# Mutating a nanobody against CcmA

The target is the cell shape determination protein CcmA from Burkholderiales.

Target sequence: MNDQKDMSKENSIFIGEGVVFKGSIKAPNQAIISGKFDGELDARDVLIGASGVVTGKTTAQFVDVKGELNESVISRELLIVRGTGRVRGTVTYGEIEIERGGQVKGDMIQR

Starting nanobody, numbered sequentially along the chain: QVQLVETGGGLVQPGGSLRLSCTASGFTLSDYLMYWVRQAPGKGLEWLSGIYGRRGVKSYARSVKGRFTISRDNAKNTLYLQMNSLQPDDTAVYFCVKNDWDYSDVGVEYYWGQGTQVTVSS

Predicted structure:
């Protein structure tokens, strides 16, 4: 309805399938990753699509993983690992939900 | 088909309370990431609170934490925002937002209600 009120365009980023990015991103609203990201990722919500691969340091309030998330994740409120999701490394979370088939490997730290 | 209808706004004195409701149709509310967002006169959009996952894990912006409470009633397909200790700076149009996350190149789609006005003045 109102294009000026579209939060996906405001303070957000989308990295599509096939994209390879290395660097640091701060997106106060959302970061949606369906490609390959290597580096530091800081957003309110981090959503990793089934084809997404994120490596490095990810910090968010909410993280939803259908693809792959490696090295370090801090999800202050909730980490959801979907059935296809693979999370490996140091995983810090407030609460965690793991669907059947989802995998978390490494150090799990609840705060 | 997706519709969000906010109600419960109005005029309230400083220190007062209001409860906003957002009735959803065309989808099951608990399957999606749902937000409350507001827009004060002359200002941009401010995310206030979200409710996530099957367990309904809640998150709040620093500006409203401790005063506002998000909740949902799955039987009524309704999202709520309980607002306490309201101040003049809380004056805004309040929107219920559905985050329709998409795994493809489309990204995320937001569906918005029409909003409900909250005015806090003495």
């Amino acid at each position: 309805m109102n294009d000026q009120k579209d939060m996906s365009k405001e303070n957000s980023i989308f990295i599509g399938e096939g994209v390879v990015f290395k660097g640091s991103i701060k997106a106060p609203n959302q970061a949606i990753i369906s490609g390959k990201f290597d580096g530091e990722l800081d957003a309110r919500d981090v959503l990793i699509g089934a084809s997404g691969v994120v490596t490095g340091k990810t910090t968010a309030q909410f993280v939803d993983v259908k693809g792959e998330l490696n090295e370090s994740v801090i999800s202050r409120e909730l980490l959801i690992v979907r059935g296809t999701g693979r999370v490996r490394g140091t995983v810090t979370y407030g609460e965690i939900e793991i669907e059947r088939g989802g995998q978390v490997k490494g150090d799990m730290i609840q705060r | 088909q997706v519709q969000l209808v906010e109600t419960g706004g109005g005029l309230v004195q400083p220190g007062g309370s209001l409860r906003l409701s957002c009735t959803a149709s065309g989808f099951t509310l608990s399957d999606y990431l749902m937000y409350w967002v507001r827009q004060a006169p002359g200002k941009g959009l401010e995310w206030l609170s979200g409710i996530y996952g099957r367990r309904g894990v809640k998150s709040y912006a620093r500006s409203v934490k401790g005063r506002f409470t998000i909740s949902r009633d799955n039987a009524k397909n309704t999202l709520y925002l309980q607002m306490n200790s309201l101040q003049p700076d809380d004056t805004a149009v309040y929107f219920c937002v559905k985050n329709d996350w998409d795994y493809s190149d489309v990204g995320v789609e937001y569906y918005w209600g029409q909003g409900t006005q909250v005015t806090v003045s003495s």

All structures and effects described here are computed predictions that have not been checked by experiment.

## Y103K

What happens when the binder's Tyr103, a CDR3 residue that only grazes the target's Ser34 and Lys66, becomes lysine? The mutation is predicted to boost binding, and this candidate becomes the parent sequence. Lys103 has no lasting partner, so the benefit may be indirect: the binder's Asp105 gains a backbone hydrogen bond to target Ser34, and its Leu45 settles against target Met7.

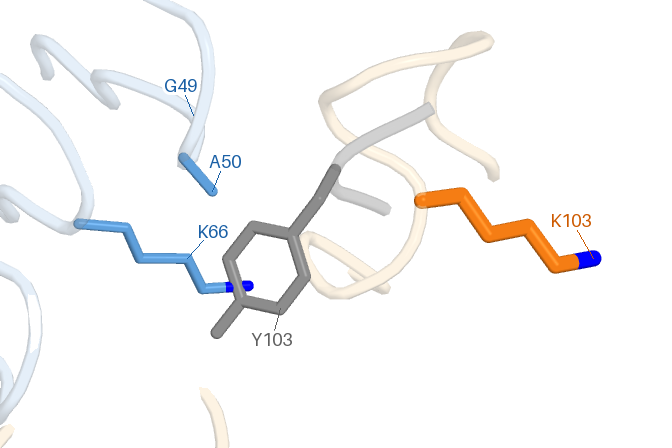
Y103K, with the old side chain in gray, the new one in orange, and target Gly49, Ala50 and Lys66 in blue. Only one of the repeated predictions is pictured each time, with dashes for its possible hydrogen bonds; the text follows the consensus of the predictions, so the two can differ.

## D102S

Next door, the binder's Asp102 brushes the target's Lys66. How does serine compare? It is predicted to boost binding and joins the parent sequence. Ser102 only skims target Lys66 and Arg82, but the binder's Trp101 and Ser104 gain backbone hydrogen bonds to that lysine, while Asp105 loses its bond. A small, neutral residue may let the loop sit more comfortably.

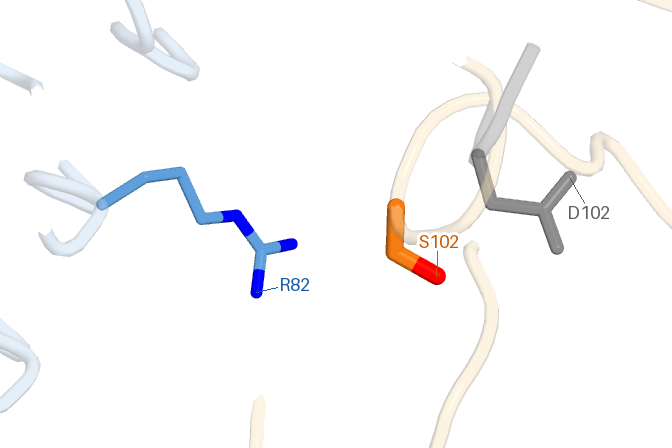
D102S near target Arg82, with the old binder overlaid on the new pose.

## Y52W

In CDR2, Tyr52 lies against the target's Phe62, Asp64, Leu78 and Ile80, and hydrogen-bonds to Asp64 and Arg82. Can tryptophan do the same job? The swap is predicted to diminish binding sharply and is dropped. Trp52 keeps only the Phe62 and Leu78 contacts, probably because its larger ring fits differently and lacks tyrosine's hydroxyl.

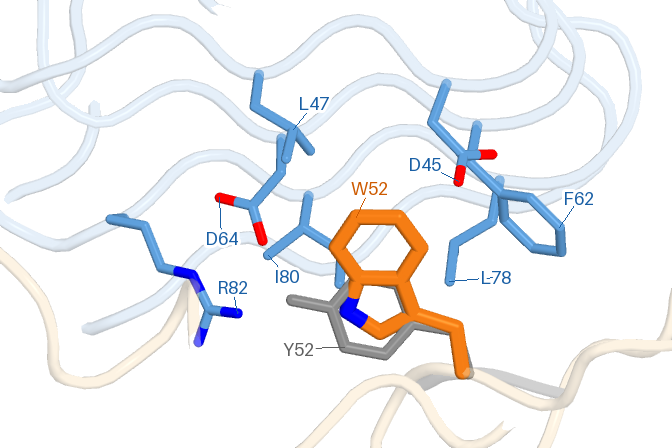
Y52W among target Phe62, Asp64, Leu78, Ile80 and Arg82.

## Y52E

What about glutamate in place of the same tyrosine, whose target partners include the positively charged Arg82? Predicted binding diminishes steeply, so Tyr52 stays. The model cannot place this candidate reliably, but losing the ring and bringing a negative charge near target Asp64 are plausible costs.

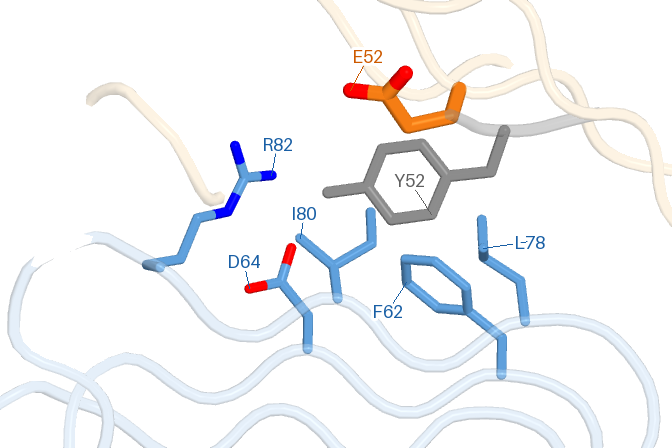
Y52E with target Phe62, Asp64, Leu78, Ile80 and Arg82.

## V57R

Val57 of CDR2 nestles among the target's Phe62, Glu77, Leu78 and Glu95. Would arginine suit those two acidic neighbors? It is predicted to diminish binding greatly, and valine remains. Arg57 hydrogen-bonds to the backbone of target Arg76 and rests on Gly94 and Glu95. The binder shifts, however, and its Tyr52 loses target Asp64 and Ile80, suggesting that the long side chain fits only by displacing the interface.

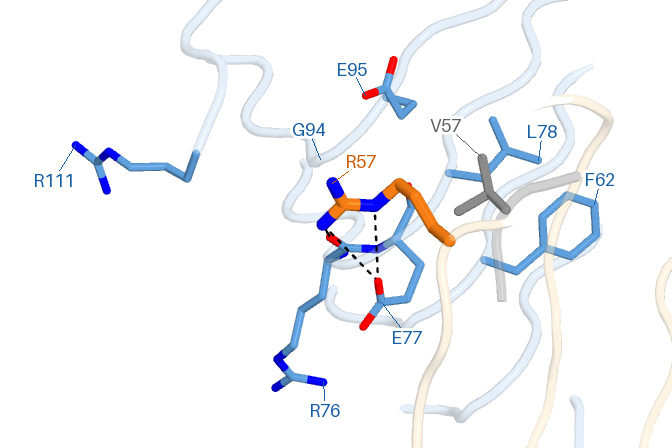
V57R with target Phe62, Arg76, Glu77, Leu78, Gly94 and Glu95.

## R55F

Also in CDR2, Arg55 forms a salt bridge with the target's Glu95 and bonds through its own backbone to Glu97. How does phenylalanine fare here? This candidate is set aside, with predicted binding much diminished. Phe55 merely grazes target Glu97, and the binder's Leu33 loses target Phe62. A bulky, nonpolar ring is probably a poor match for this acidic patch.

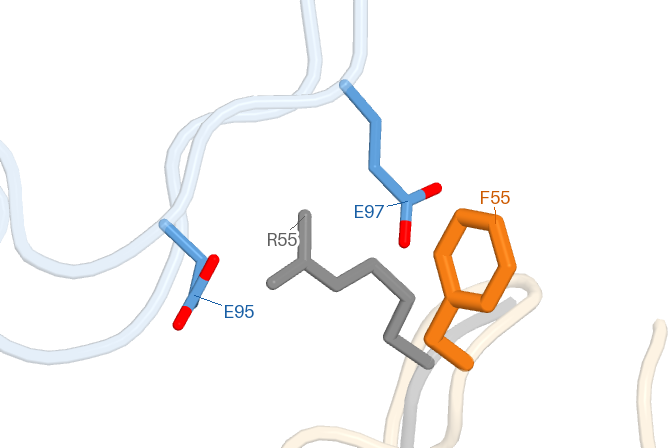
R55F beside target Glu95 and Glu97.

## N99M

Asn99 in CDR3 makes only light contact with the target's Gln30 and Leu47. Does methionine make a difference? Predicted binding is essentially unchanged, and the parent sequence stands. Met99 packs against target Leu47, but losses elsewhere, including the salt bridge of the binder's Arg55, may cancel that gain.

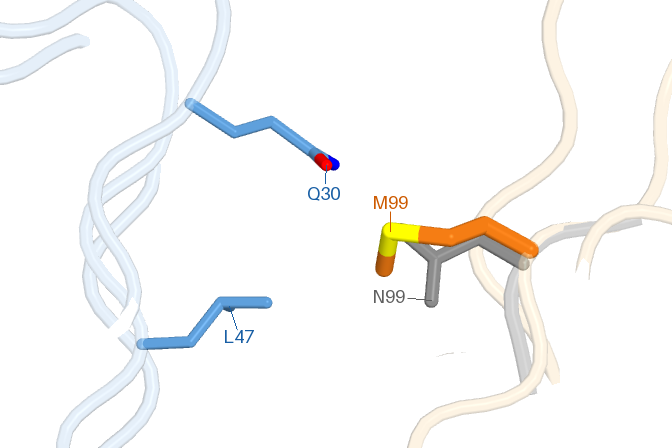
N99M beside target Gln30 and Leu47.

## V57W

Can tryptophan take over from the binder's Val57 against target Phe62, Glu77, Leu78 and Glu95? The mutation is predicted to diminish binding severely and is not kept. No dependable arrangement of the complex emerges, so contacts cannot explain the result, though together with arginine it suggests limited room.

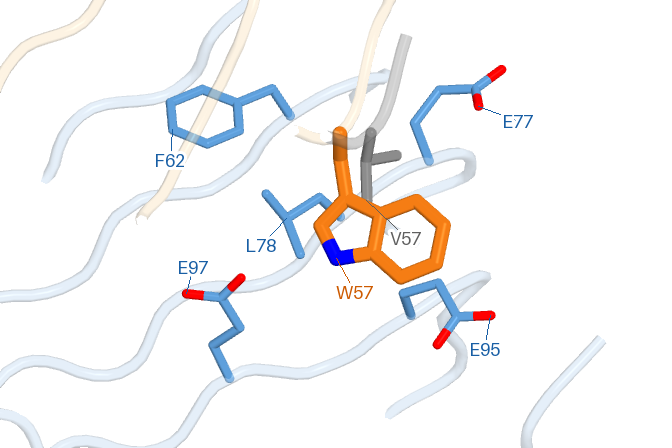
V57W with target Phe62, Glu77, Leu78, Glu95 and Glu97.

## W101A

Trp101 of CDR3 spreads across the target's Ile32, Leu47, Ile48, Gly49, Asp64 and Lys66, with hydrogen bonds to the last two. What if it shrinks to alanine? Binding is predicted to diminish substantially, so tryptophan is retained. Ala101 scarcely reaches target Leu47, and the binder's Ser104 loses its bond to target Lys66. A methyl group presumably cannot cover this broad, partly hydrophobic surface.

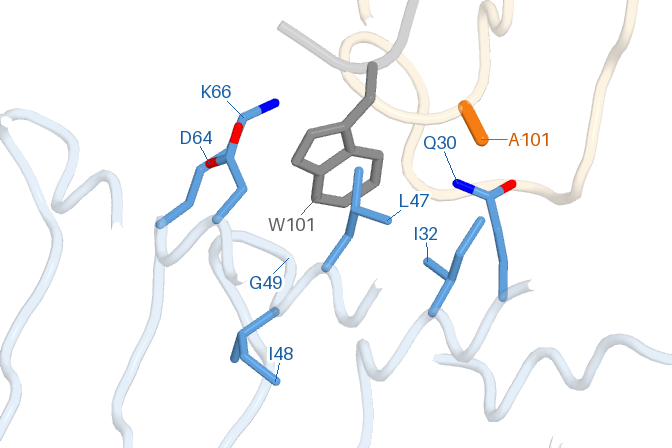
W101A with target Ile32, Leu47, Ile48, Gly49, Asp64 and Lys66.

## Y110Q

Farther along CDR3, Tyr110 leans on the target's Met7 and hydrogen-bonds to Gln30. What does glutamine do in its place? The model predicts a boost in binding, and the mutation enters the parent sequence. Gln110 rests against target Ser8, while the binder's Tyr35 picks up a bond to target Gln30.

The binder's Leu33 and Arg55 also gain contacts with target Asp45 and Ile96, respectively, although its Trp101 and Ser104 each lose a hydrogen bond. The slimmer side chain may allow a better overall fit.

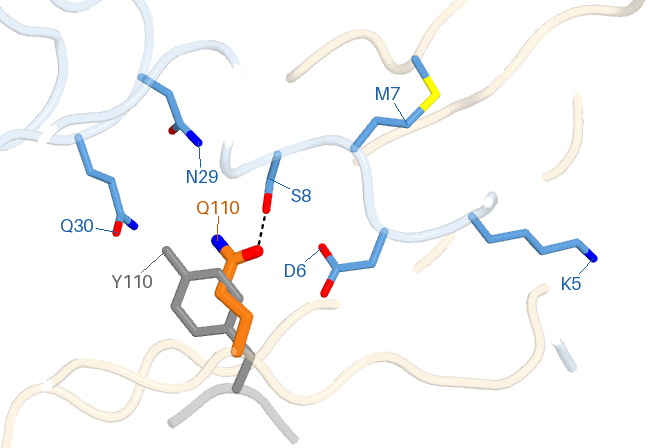
Y110Q near target Met7, Ser8 and Gln30.

## D105L

Asp105 in CDR3 sits just within reach of the target's Phe14, Ser34 and Ser51. Does a hydrophobic leucine change anything? Predicted binding holds about level, and aspartate stays. Leu105 only brushes target Phe14, probably burying too little surface to help. A few contacts elsewhere disappear without apparent cost.

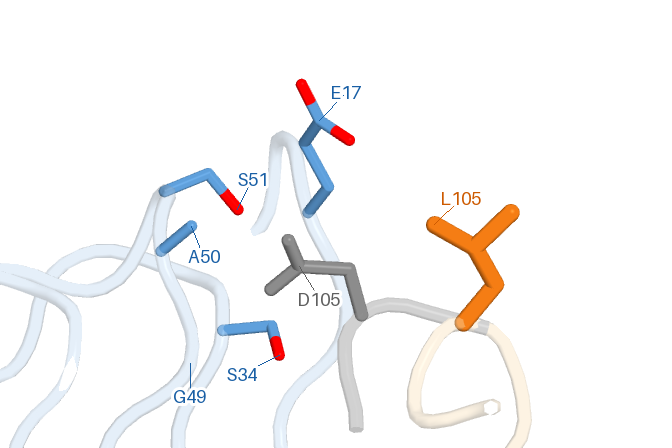
D105L with target Glu17, Ser34, Gly49, Ala50 and Ser51.

## V57Y

How does tyrosine compare with the binder's Val57, which still touches target Phe62, Glu77, Leu78 and Glu95? It is predicted to diminish binding markedly and is discarded. Tyr57 contacts target Leu78, Glu95 and Glu97, but the binder's Tyr52 loses target Leu78 and Arg55 loses its salt bridge. As with arginine and tryptophan, extra bulk is the likely problem.

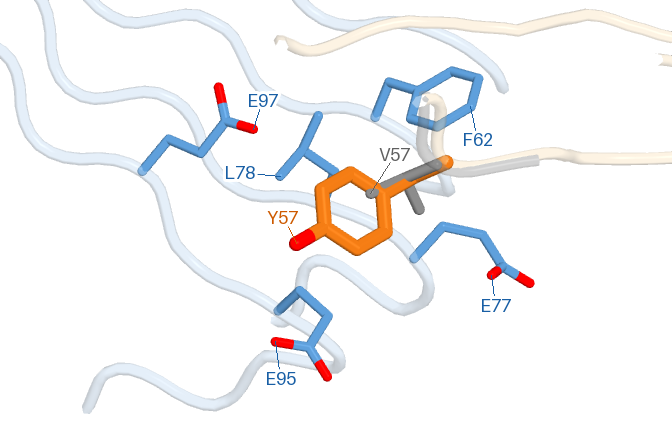
V57Y among target Phe62, Glu77, Leu78, Glu95 and Glu97.

## Y35H

In CDR1, Tyr35 hydrogen-bonds to the target's Gln30 and Asp45. Can histidine stand in? This candidate is predicted to diminish binding, leaving the parent sequence as it is. His35 makes neither bond and only skims target Asp45. Histidine can form hydrogen bonds, but it is probably too short to make these.

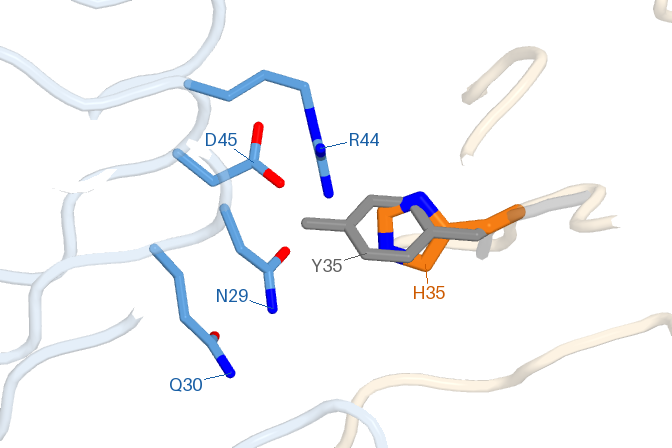
Y35H with target Asn29, Gln30, Arg44 and Asp45.

## K103S

The binder's Lys103 has no persistent contact with the target. Does it matter if it becomes serine? The prediction hardly moves, and lysine is kept. Ser103 finds no steady partner either, which suggests that the earlier gain here owes more to removing tyrosine than to adding a positive charge.

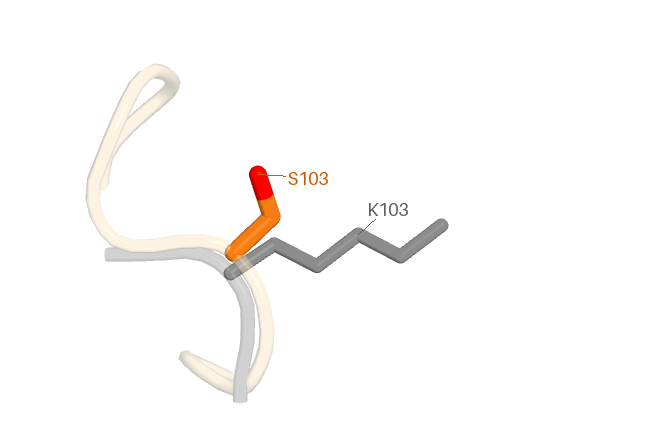
K103S, with no target residue near enough to draw.

## D105W

What would a large tryptophan do in place of the binder's Asp105, which lightly touches target Phe14, Ser34 and Ser51? Binding is predicted to stay much the same, so the mutation is not adopted. Trp105 makes only glancing contact with target Phe14 and Ser34. Like the leucine result, this points to a tolerant position at the rim of the interface.

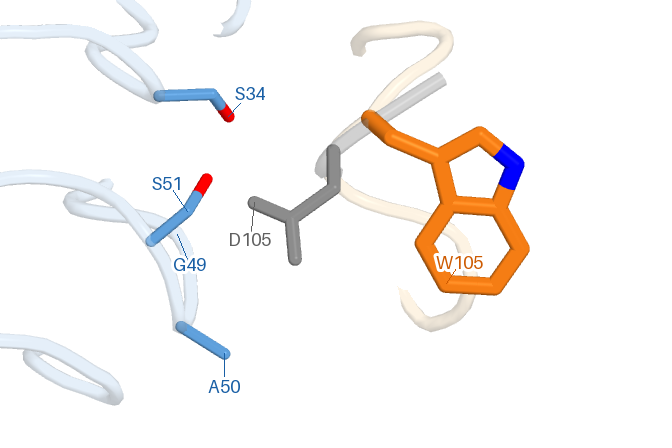
D105W near target Ser34, Gly49, Ala50 and Ser51.

## R55H

The binder's Arg55 now has a salt bridge to target Glu95, a hydrogen bond to the backbone of Ile96, and a bond from its own backbone to Glu97. What follows from a switch to histidine? Predicted binding is roughly unchanged, and arginine remains. His55 keeps only the bond to target Glu97, so the salt bridge appears dispensable. Polarity may explain why histidine is tolerated where phenylalanine is not, although the two candidates have different parent sequences.

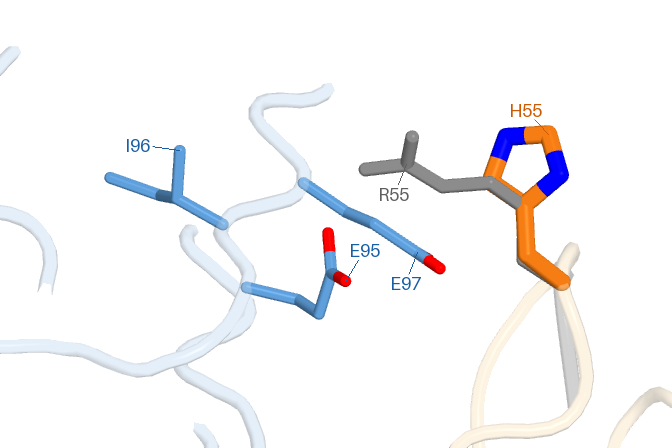
R55H beside target Glu95, Ile96 and Glu97.

## Y103K, D102S and Y110Q together

The best design carries these three CDR3 mutations, which together are predicted to boost binding greatly over the starting nanobody.

Final sequence: QVQLVETGGGLVQPGGSLRLSCTASGFTLSDYLMYWVRQAPGKGLEWLSGIYGRRGVKSYARSVKGRFTISRDNAKNTLYLQMNSLQPDDTAVYFCVKNDWSKSDVGVEQYWGQGTQVTVSS

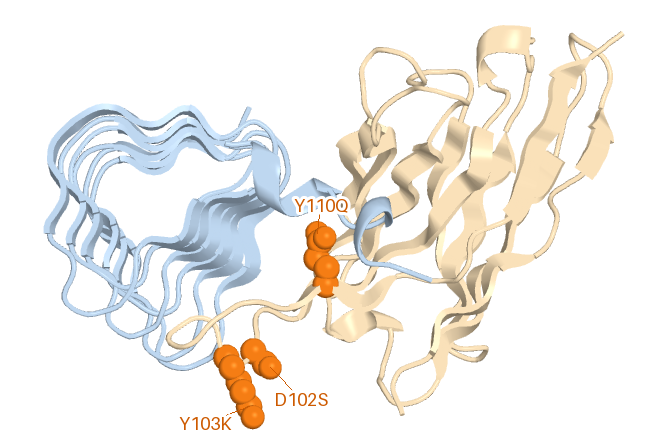
The final complex, with the target in pale blue, the binder in pale orange, and the side chains changed by Y103K, D102S and Y110Q as orange spheres.

## What CcmA wants from a binder

The predictions favor two aromatic anchors on the target's strands. The binder's Tyr52 combines packing against target Phe62, Leu78 and Ile80 with hydrogen bonds to Asp64 and Arg82, while its Trp101 covers the surface around target Leu47. Supporting them are a compact Val57, a Tyr35 long enough to reach target Gln30 and Asp45, and a polar residue such as arginine or histidine at binder position 55.

The predicted gains come from CDR3 positions with few direct contacts: a small, neutral serine at 102, and polar, nonaromatic side chains at 103 and 110. Added hydrophobic bulk at binder positions 99 and 105 brings no clear benefit. The predictions argue against enlarging the binder's Val57, placing phenylalanine at 55, shortening Tyr35, trimming Trp101 to alanine, or trading Tyr52 for a larger ring or an acid.